The target is a globin from Rhodanobacteraceae.

Target sequence: MNLSPQDKELLRRIDEVLHYRWDPIGVAGVPQASDEYESYVPQVFQLLKGTVDGKDVADYLNWLGTEHIGMGSDPSRDAEVVEALLRWRNHLLE

Starting minibinder sequence: QSFYDEDDEILEKILDEYEEDWKQNVELIVVLDDDDYFVIFLAYKSKEDATYLMTKYAEKFPNIKLVENKFNYIVKIRIPKQQ

The two are predicted to dock like this:
């Protein structure tokens, strides 16, 4: 396994964005729930590194929020989250 | 700098010992570096491979968990940092 320092930081930033900006359950700022979304970080990372426009990341977030977690669809939140994730990827990996 | 982070040595020893076994049939290995933990994620395409890993390592890593995902099965292992 060969994660660059940039990959390690991107993984951390994905976790932060999912926790503080995506947060469909509403647990931001609850220390006991700080790990609520960490299991989704690997898949977001993989999709984010391969995506051109972030559509596949948005589709995954929608699936997580609706089919997996059981909340309603929120395309505007998901779009804002994808924009933040793309900014981090471009900053760290370019 | 101070030369080593002792936390990084903990992760390195774990990876040195187990990564070759974990790599069998794995799609992805990543590590999240949290304040209190390294969280290792092992993504497998098949539930059988993920379950085998879970069973094999349950005593070594009692916090090991299996998470079903849309595209794969993720084995999660939390490694406490020494503080």
């Amino acid at each position: 396994m060969n994660l660059s320092p940039q990959d390690k930081e991107l993984l951390r930033r994905i976790d932060e964005v999912l926790h503080y900006r995506w947060d469909p359950i509403g647990v931001a700022g609850v220390p006991q729930a700080s790990d609520e979304y960490e299991s989704y970080v690997p898949q977001v990372f993989q999709l984010l590194k391969g995506t051109v426009d972030g559509k596949d990341v948005a589709d995954y977030l929608n699936w997580l929020g609706t089919e997996h977690i059981g909340m309603g669809s929120d395309p505007s939140r998901d779009a804002e989250v994808v924009e933040a994730l793309l900014r981090w990827r471009n900053h760290l990996l370019e | 700098q101070s030369f080593y982070d002792e936390d990084d040595e903990i992760l390195e020893k774990i990876l040195d010992e187990y990564e070759e076994d974990w790599k069998q049939n794995v799609e992805l290995i990543v590590v999240l570096d949290d304040d209190d933990y390294f969280v290792i994620f092992l993504a497998y395409k098949s539930k059988e491979d993920a379950t085998y890993l879970m069973t094999k390592y349950a005593e070594k890593f009692p916090n090991i968990k299996l998470v079903e995902n849309k595209f794969n099965y993720i084995v999660k292992i939390r490694i406490p940092k020494q503080q």

All structures and changes in binding are computed predictions, unconfirmed by measurement.

## Trial 1

Should I expect the binder substitutions E19D and L28I to leave binding intact, or change it?

Change it, much for the worse, by prediction. In the binder's first helix, E19 hydrogen-bonds to the backbone of target M1, a contact the shorter aspartate loses. On the first strand, I28 meets target P42 and Q46 as leucine does, but the binder shifts and its V30 and L32 lose hydrophobic contacts. Either substitution could be responsible. The starting design remains the template, the best design so far, on which the next trial builds.

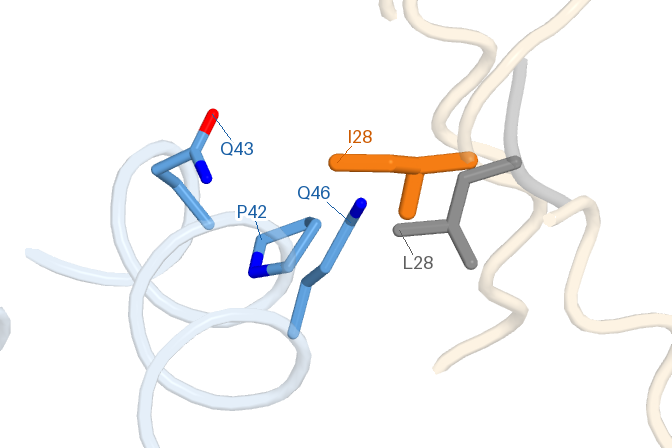
L28I beside target P42, Q43 and Q46, with the old side chain gray, the new one orange and target residues blue. Only one of the repeated predictions is pictured each time, with dashes for its possible hydrogen bonds; a bond that most other predictions lack is treated as absent in the text.

## Trial 2

What consequence do E6Y and I29L have for binding?

Predicted binding becomes stronger. At binder loop position 6, glutamate has no stable partner, whereas tyrosine lies against target K8, whose long side chain can suit an aromatic ring. On the first strand, L29 only grazes target M1, against which isoleucine packs. The tyrosine is the likelier contributor, though it is not tested alone. Both substitutions enter the template.

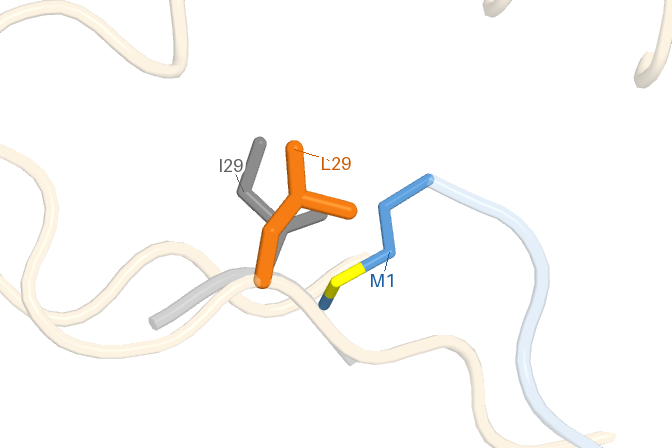
I29L beside target M1.

## Trial 3

Is the variant with L32T and K70W a gain or a loss for binding?

Seemingly a large loss, as modelled. The template's L32, on the first strand, rests against target L11, R12 and D15, and its loop residue K70 against target W63. Threonine offers less hydrophobic surface and tryptophan adds bulk, but the variant cannot be placed reliably on the target, so the cause is uncertain. Neither is kept.

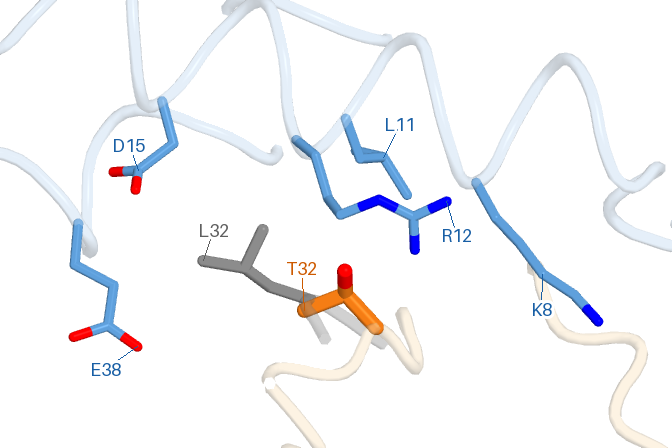
L32T among target K8, L11, R12, D15 and E38.

## Trial 4

Does E19D with L28P represent an improvement in binding?

No, a large predicted regression. Aspartate again gives up target M1, and proline loses the leucine's contacts with target P42 and F45. Proline lacks a backbone NH and may distort the first strand, which would fit binder V30 moving from target L3 and F45 to P42. The template is unchanged.

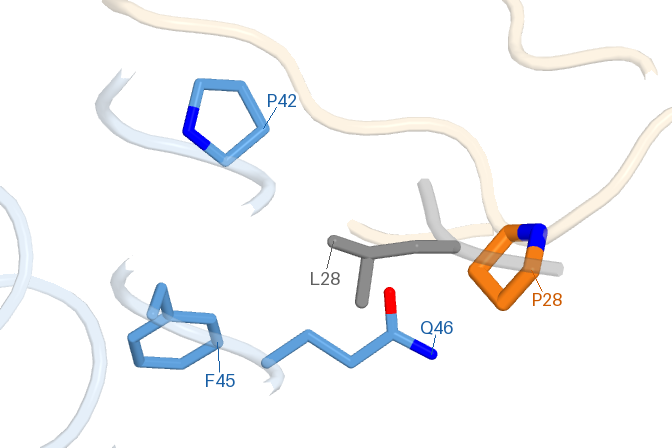
L28P beside target P42, F45 and Q46.

## Trial 5

Is binding gained or reduced with Y6E, F71R and I74M?

Reduced, and sharply, in the prediction. Restoring glutamate at binder position 6 removes the contact with target K8. In another binder loop, F71 lies against target Q43 and Y60, while arginine keeps Q43 and trades Y60 for L47. On the fourth strand, M74 retains isoleucine's contact with target P42. Losing the aromatic rings may be the cost, and all three substitutions are dropped.

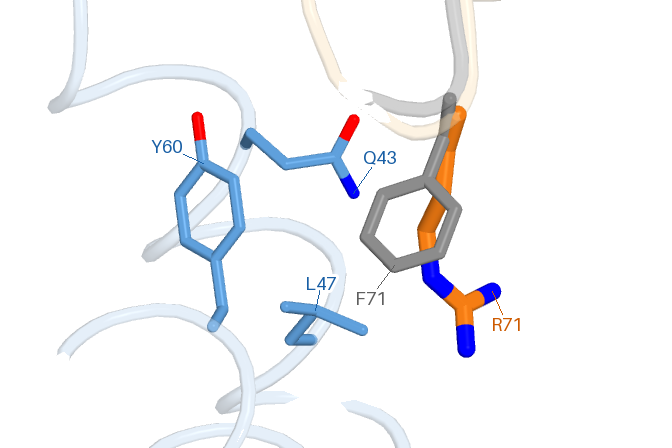
F71R beside target Q43, L47 and Y60.

## Trial 6

Should I expect F41Y and K76R to preserve binding, or alter it?

Alter it, with a steep predicted decline. The template's F41, on the second strand, covers target E38, S39 and P42. Its K76, on the fourth, forms a salt bridge with target E38 and a hydrogen bond with S39. Both replacements are larger and might crowd this patch, but no trustworthy arrangement of the complex emerges to show it. The template stands.

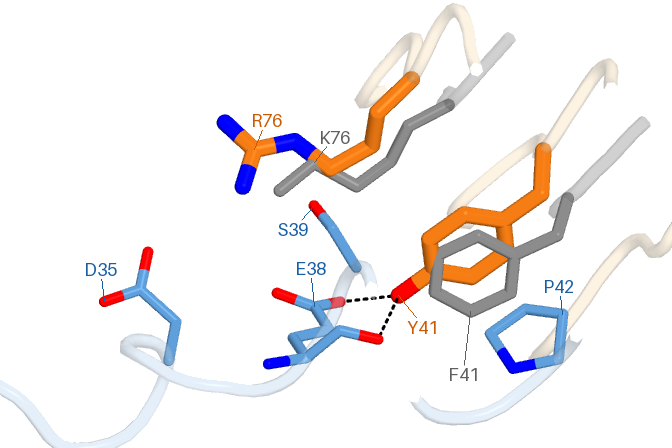
F41Y and K76R near target D35, E38, S39 and P42.

## Trial 7

What do F3L and V31N do to binding?

Modelled binding becomes much weaker. Binder loop position 3 has no lasting target contact with either side chain, and first-strand position 31 only brushes target L3 and L11 before and after. Elsewhere, binder L32 leaves target R12, and binder N69 loses a hydrogen bond to target Q43. Contacts at the substituted positions do not explain so large a loss. Both substitutions are discarded.

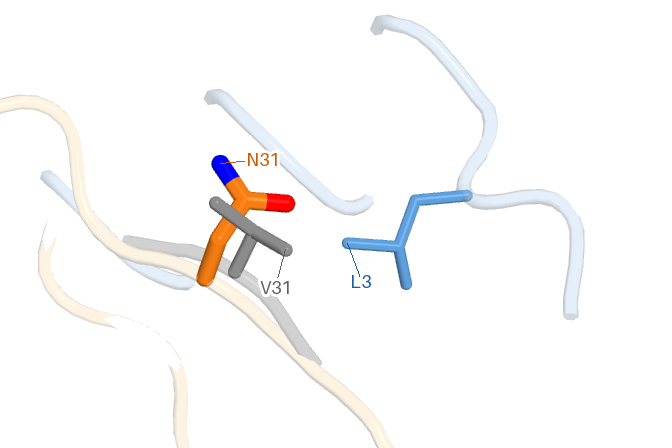
V31N near target L3.

## Trial 8

Would you call N69D with F71Y a gain or a loss?

Seemingly a gain, going by the prediction. In this binder loop, D69 keeps asparagine's packing against target Q43 and Y60 and its hydrogen bond to Y60, though not the one to Q43. Binder Y71 stays on target Q43 and exchanges Y60 for L47. New hydrogen bonds join binder N72 to target Q46 and the backbone of binder D5 to target K8. The loop may fit this partly polar surface better, and both substitutions join the template.

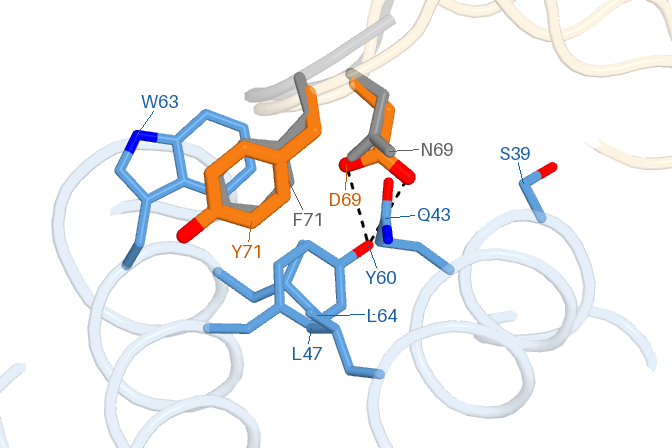
N69D and F71Y near target Q43, L47, Y60 and W63.

## Trial 9

Do Y4E, V26G and D33E improve binding?

No, they bring a large computed regression. Binder Y4, in a loop, hydrogen-bonds to the backbone of target M1, and the backbone of first-strand D33 bonds to target R12. Neither glutamate keeps its link. Binder loop position 26 stays clear of the target, though glycine could make the loop more flexible. The binder shifts, losing contacts with target K8, and none of the three is retained.

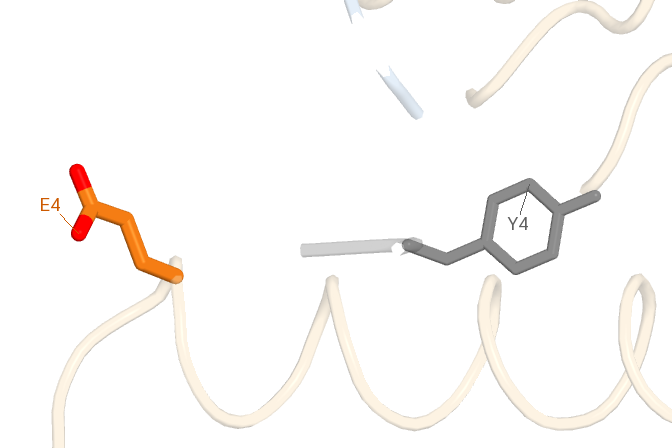
Y4E, with the old binder overlaid on the new pose and no target residue near enough to draw.

## Trial 10

Is binding gained or reduced with Y4F, E27R and V67L?

Reduced, according to the prediction. Without the tyrosine hydroxyl, binder F4 makes no hydrogen bond to target M1. On the third strand, V67 sits against target S39, which leucine merely skims. First-strand position 27 is marginal to the interface with either charge. The lost bond and looser packing may both matter, and the template stays as it is.

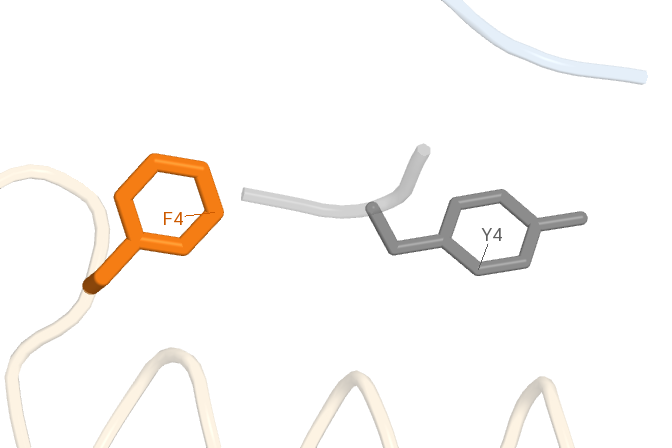
Y4F, with the old binder superimposed on the new pose and no target residue within drawing range.

## Trial 11

Should I expect E27M and L28E to leave binding as it is, or change it?

Change it, and the prediction is far worse. Binder position 27 remains peripheral, but L28 packs against target P42 and F45, which glutamate hardly reaches. A carboxylate is probably a poor match for that nonpolar patch. Isoleucine, proline and glutamate here all accompany large losses, suggesting a preference for leucine, although none is tested alone. Neither substitution is kept.

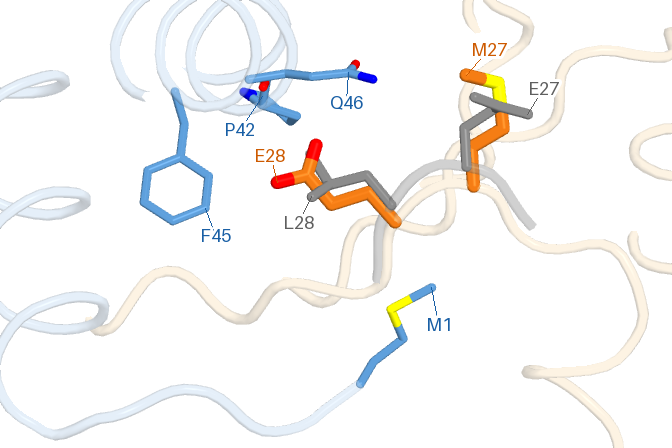
L28E and E27M near target M1, P42, F45 and Q46.

## Trial 12

What consequence do F3H, L29V and D69M have?

Binding is predicted to weaken. Binder H3 loses phenylalanine's contact with target N2, while V29 meets target M1 as leucine does. Binder M69 turns to target Y40, giving up aspartate's contacts with Q43 and Y60, including a hydrogen bond. Binder N72 also loses its bond to target Q46, so a disturbed polar network is a plausible cause. The template carries on unchanged.

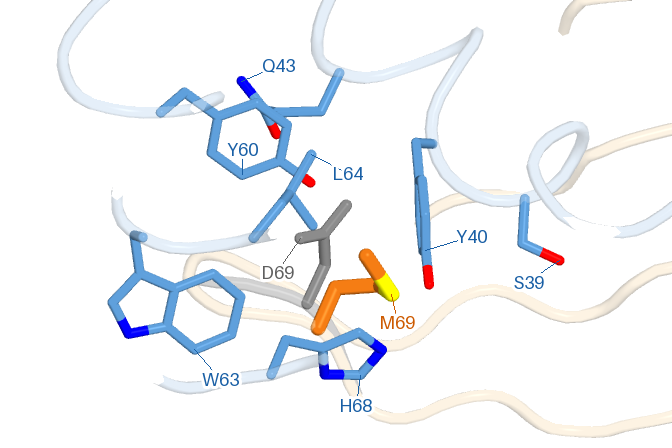
D69M among target Y40, Q43, Y60 and W63.

## Trial 13

Is the combination of E12Q, V30L and D34K a gain or a loss?

Seemingly a gain in predicted binding. Binder loop residue D34 sits near target D15 and E38, whose charge it shares. Lysine forms salt bridges with both and a hydrogen bond to the backbone of target S34. On the first strand, L30 keeps valine's contacts with target L3, L11 and F45 and adds P42, while binder L28 moves over to target Q46. Helix position 12 of the binder has no steady partner either way. Matched charges and fuller packing may both help. All three enter the template.

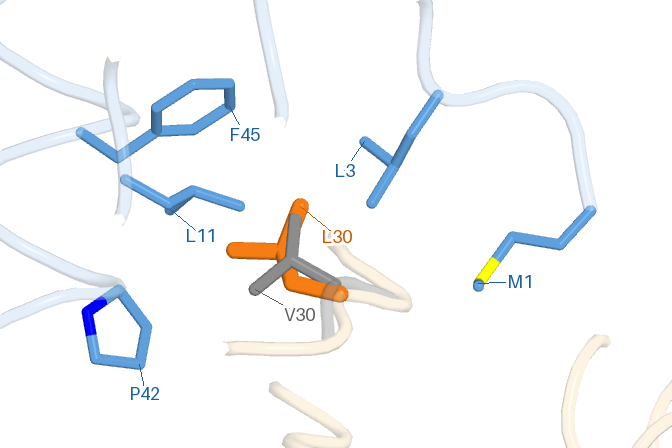
V30L among target M1, L3, L11, P42 and F45.

## Trial 14

Does D69E with Y71S represent an improvement?

No, a predicted regression. Binder E69 leaves target Q43 but keeps the hydrogen bond to Y60 and reaches Y40, W63 and H68. The small S71 loses tyrosine's packing against target Q43 and L47, and binder N72 no longer bonds to target Q46. The glutamate's wider reach apparently does not make up for the missing ring. Neither is adopted.

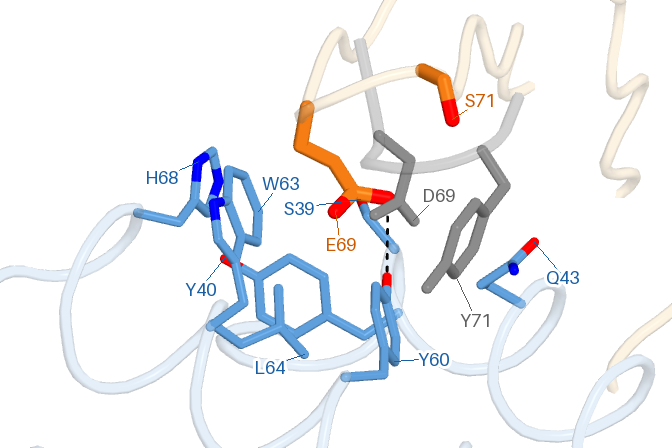
D69E and Y71S near target Y40, Q43, Y60, W63 and H68.

## Trial 15

Is binding gained or reduced with V39N and F41L?

Greatly reduced, as computed. On the binder's second strand, N39 replaces valine's packing against target E38 with a hydrogen bond. Binder L41 keeps phenylalanine's contact with target P42 but loses E38. The new bond may not repay the lost nonpolar packing, since asparagine must shed water to form it. Both substitutions are set aside.

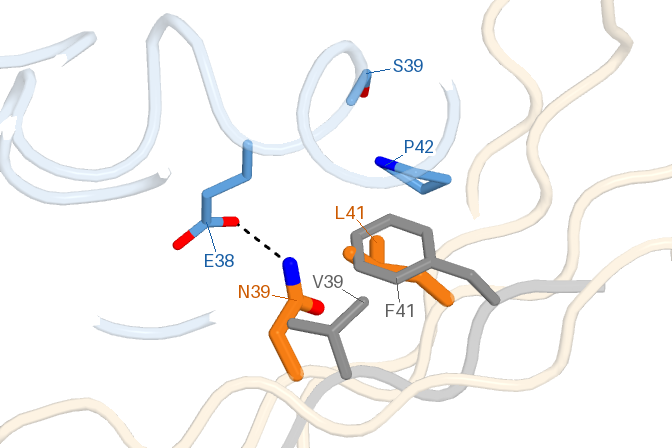
F41L and V39N beside target E38, S39 and P42.

## Trial 16

Should I expect L30N, V67I and Y71M to leave binding intact, or change it?

Change it, for the worse, by prediction. Of the target residues L3, L11, P42 and F45 that binder L30 covers, polar N30 keeps only L11. Binder I67 has a fainter contact with target S39 than valine, and M71 grazes target Q43 while losing tyrosine's hold on L47. Poorer packing at any of these sites could contribute, and none of the three is kept.

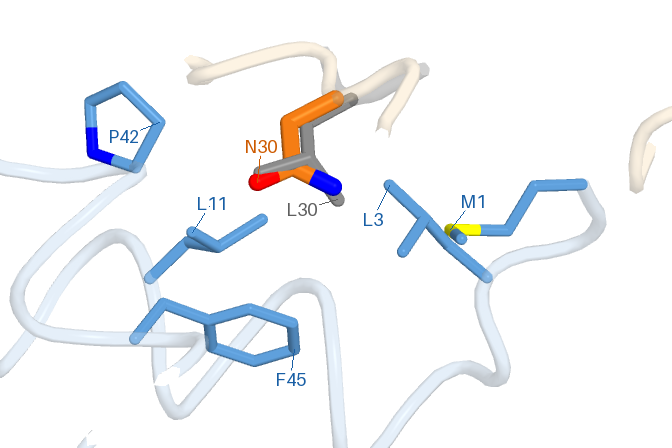
L30N among target M1, L3, L11, P42 and F45.

## What this target wants

The best design is the template from trial 13, which carries E6Y, E12Q, I29L, V30L, D34K, N69D and F71Y. It is predicted to bind far better than the start, with a confidently modelled interface.

Final sequence: QSFYDYDDEILQKILDEYEEDWKQNVELLLVLDKDDYFVIFLAYKSKEDATYLMTKYAEKFPNIKLVEDKYNYIVKIRIPKQQ

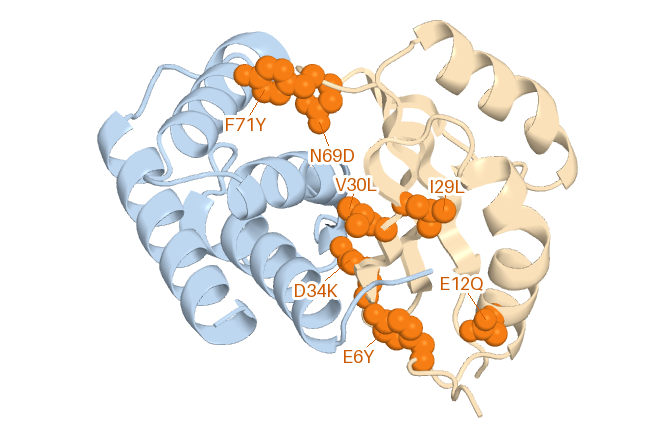
The final complex, with the target pale blue, the binder pale orange and side chains that differ from the start as orange spheres.

Because substitutions always come in groups, preferences at single positions are inferences. The predictions favor leucines at binder positions 28, 30 and 32, covering the target's nonpolar L3, L11, P42 and F45 and nearby Q46. They also favor positive charge facing the target's acidic D15, D35 and E38, supplied by binder K34, K76 and R78, with V39 and F41 packing alongside.

Around target Q43, L47 and Y60, the favored binder loop has a short polar residue at 69 and an aromatic one at 71, best as the D69 and Y71 pair. Near the target's N-terminus, the favored design sets Y6 against target K8 and keeps E19, long enough to reach the backbone of target M1.

The predictions argue against an acid at binder position 34, polar residues or proline in place of the first strand's hydrophobic ones, and removal of the rings at 41 or 71. Even conservative pairs, such as F41Y with K76R or E19D with L28I, carry a large predicted cost.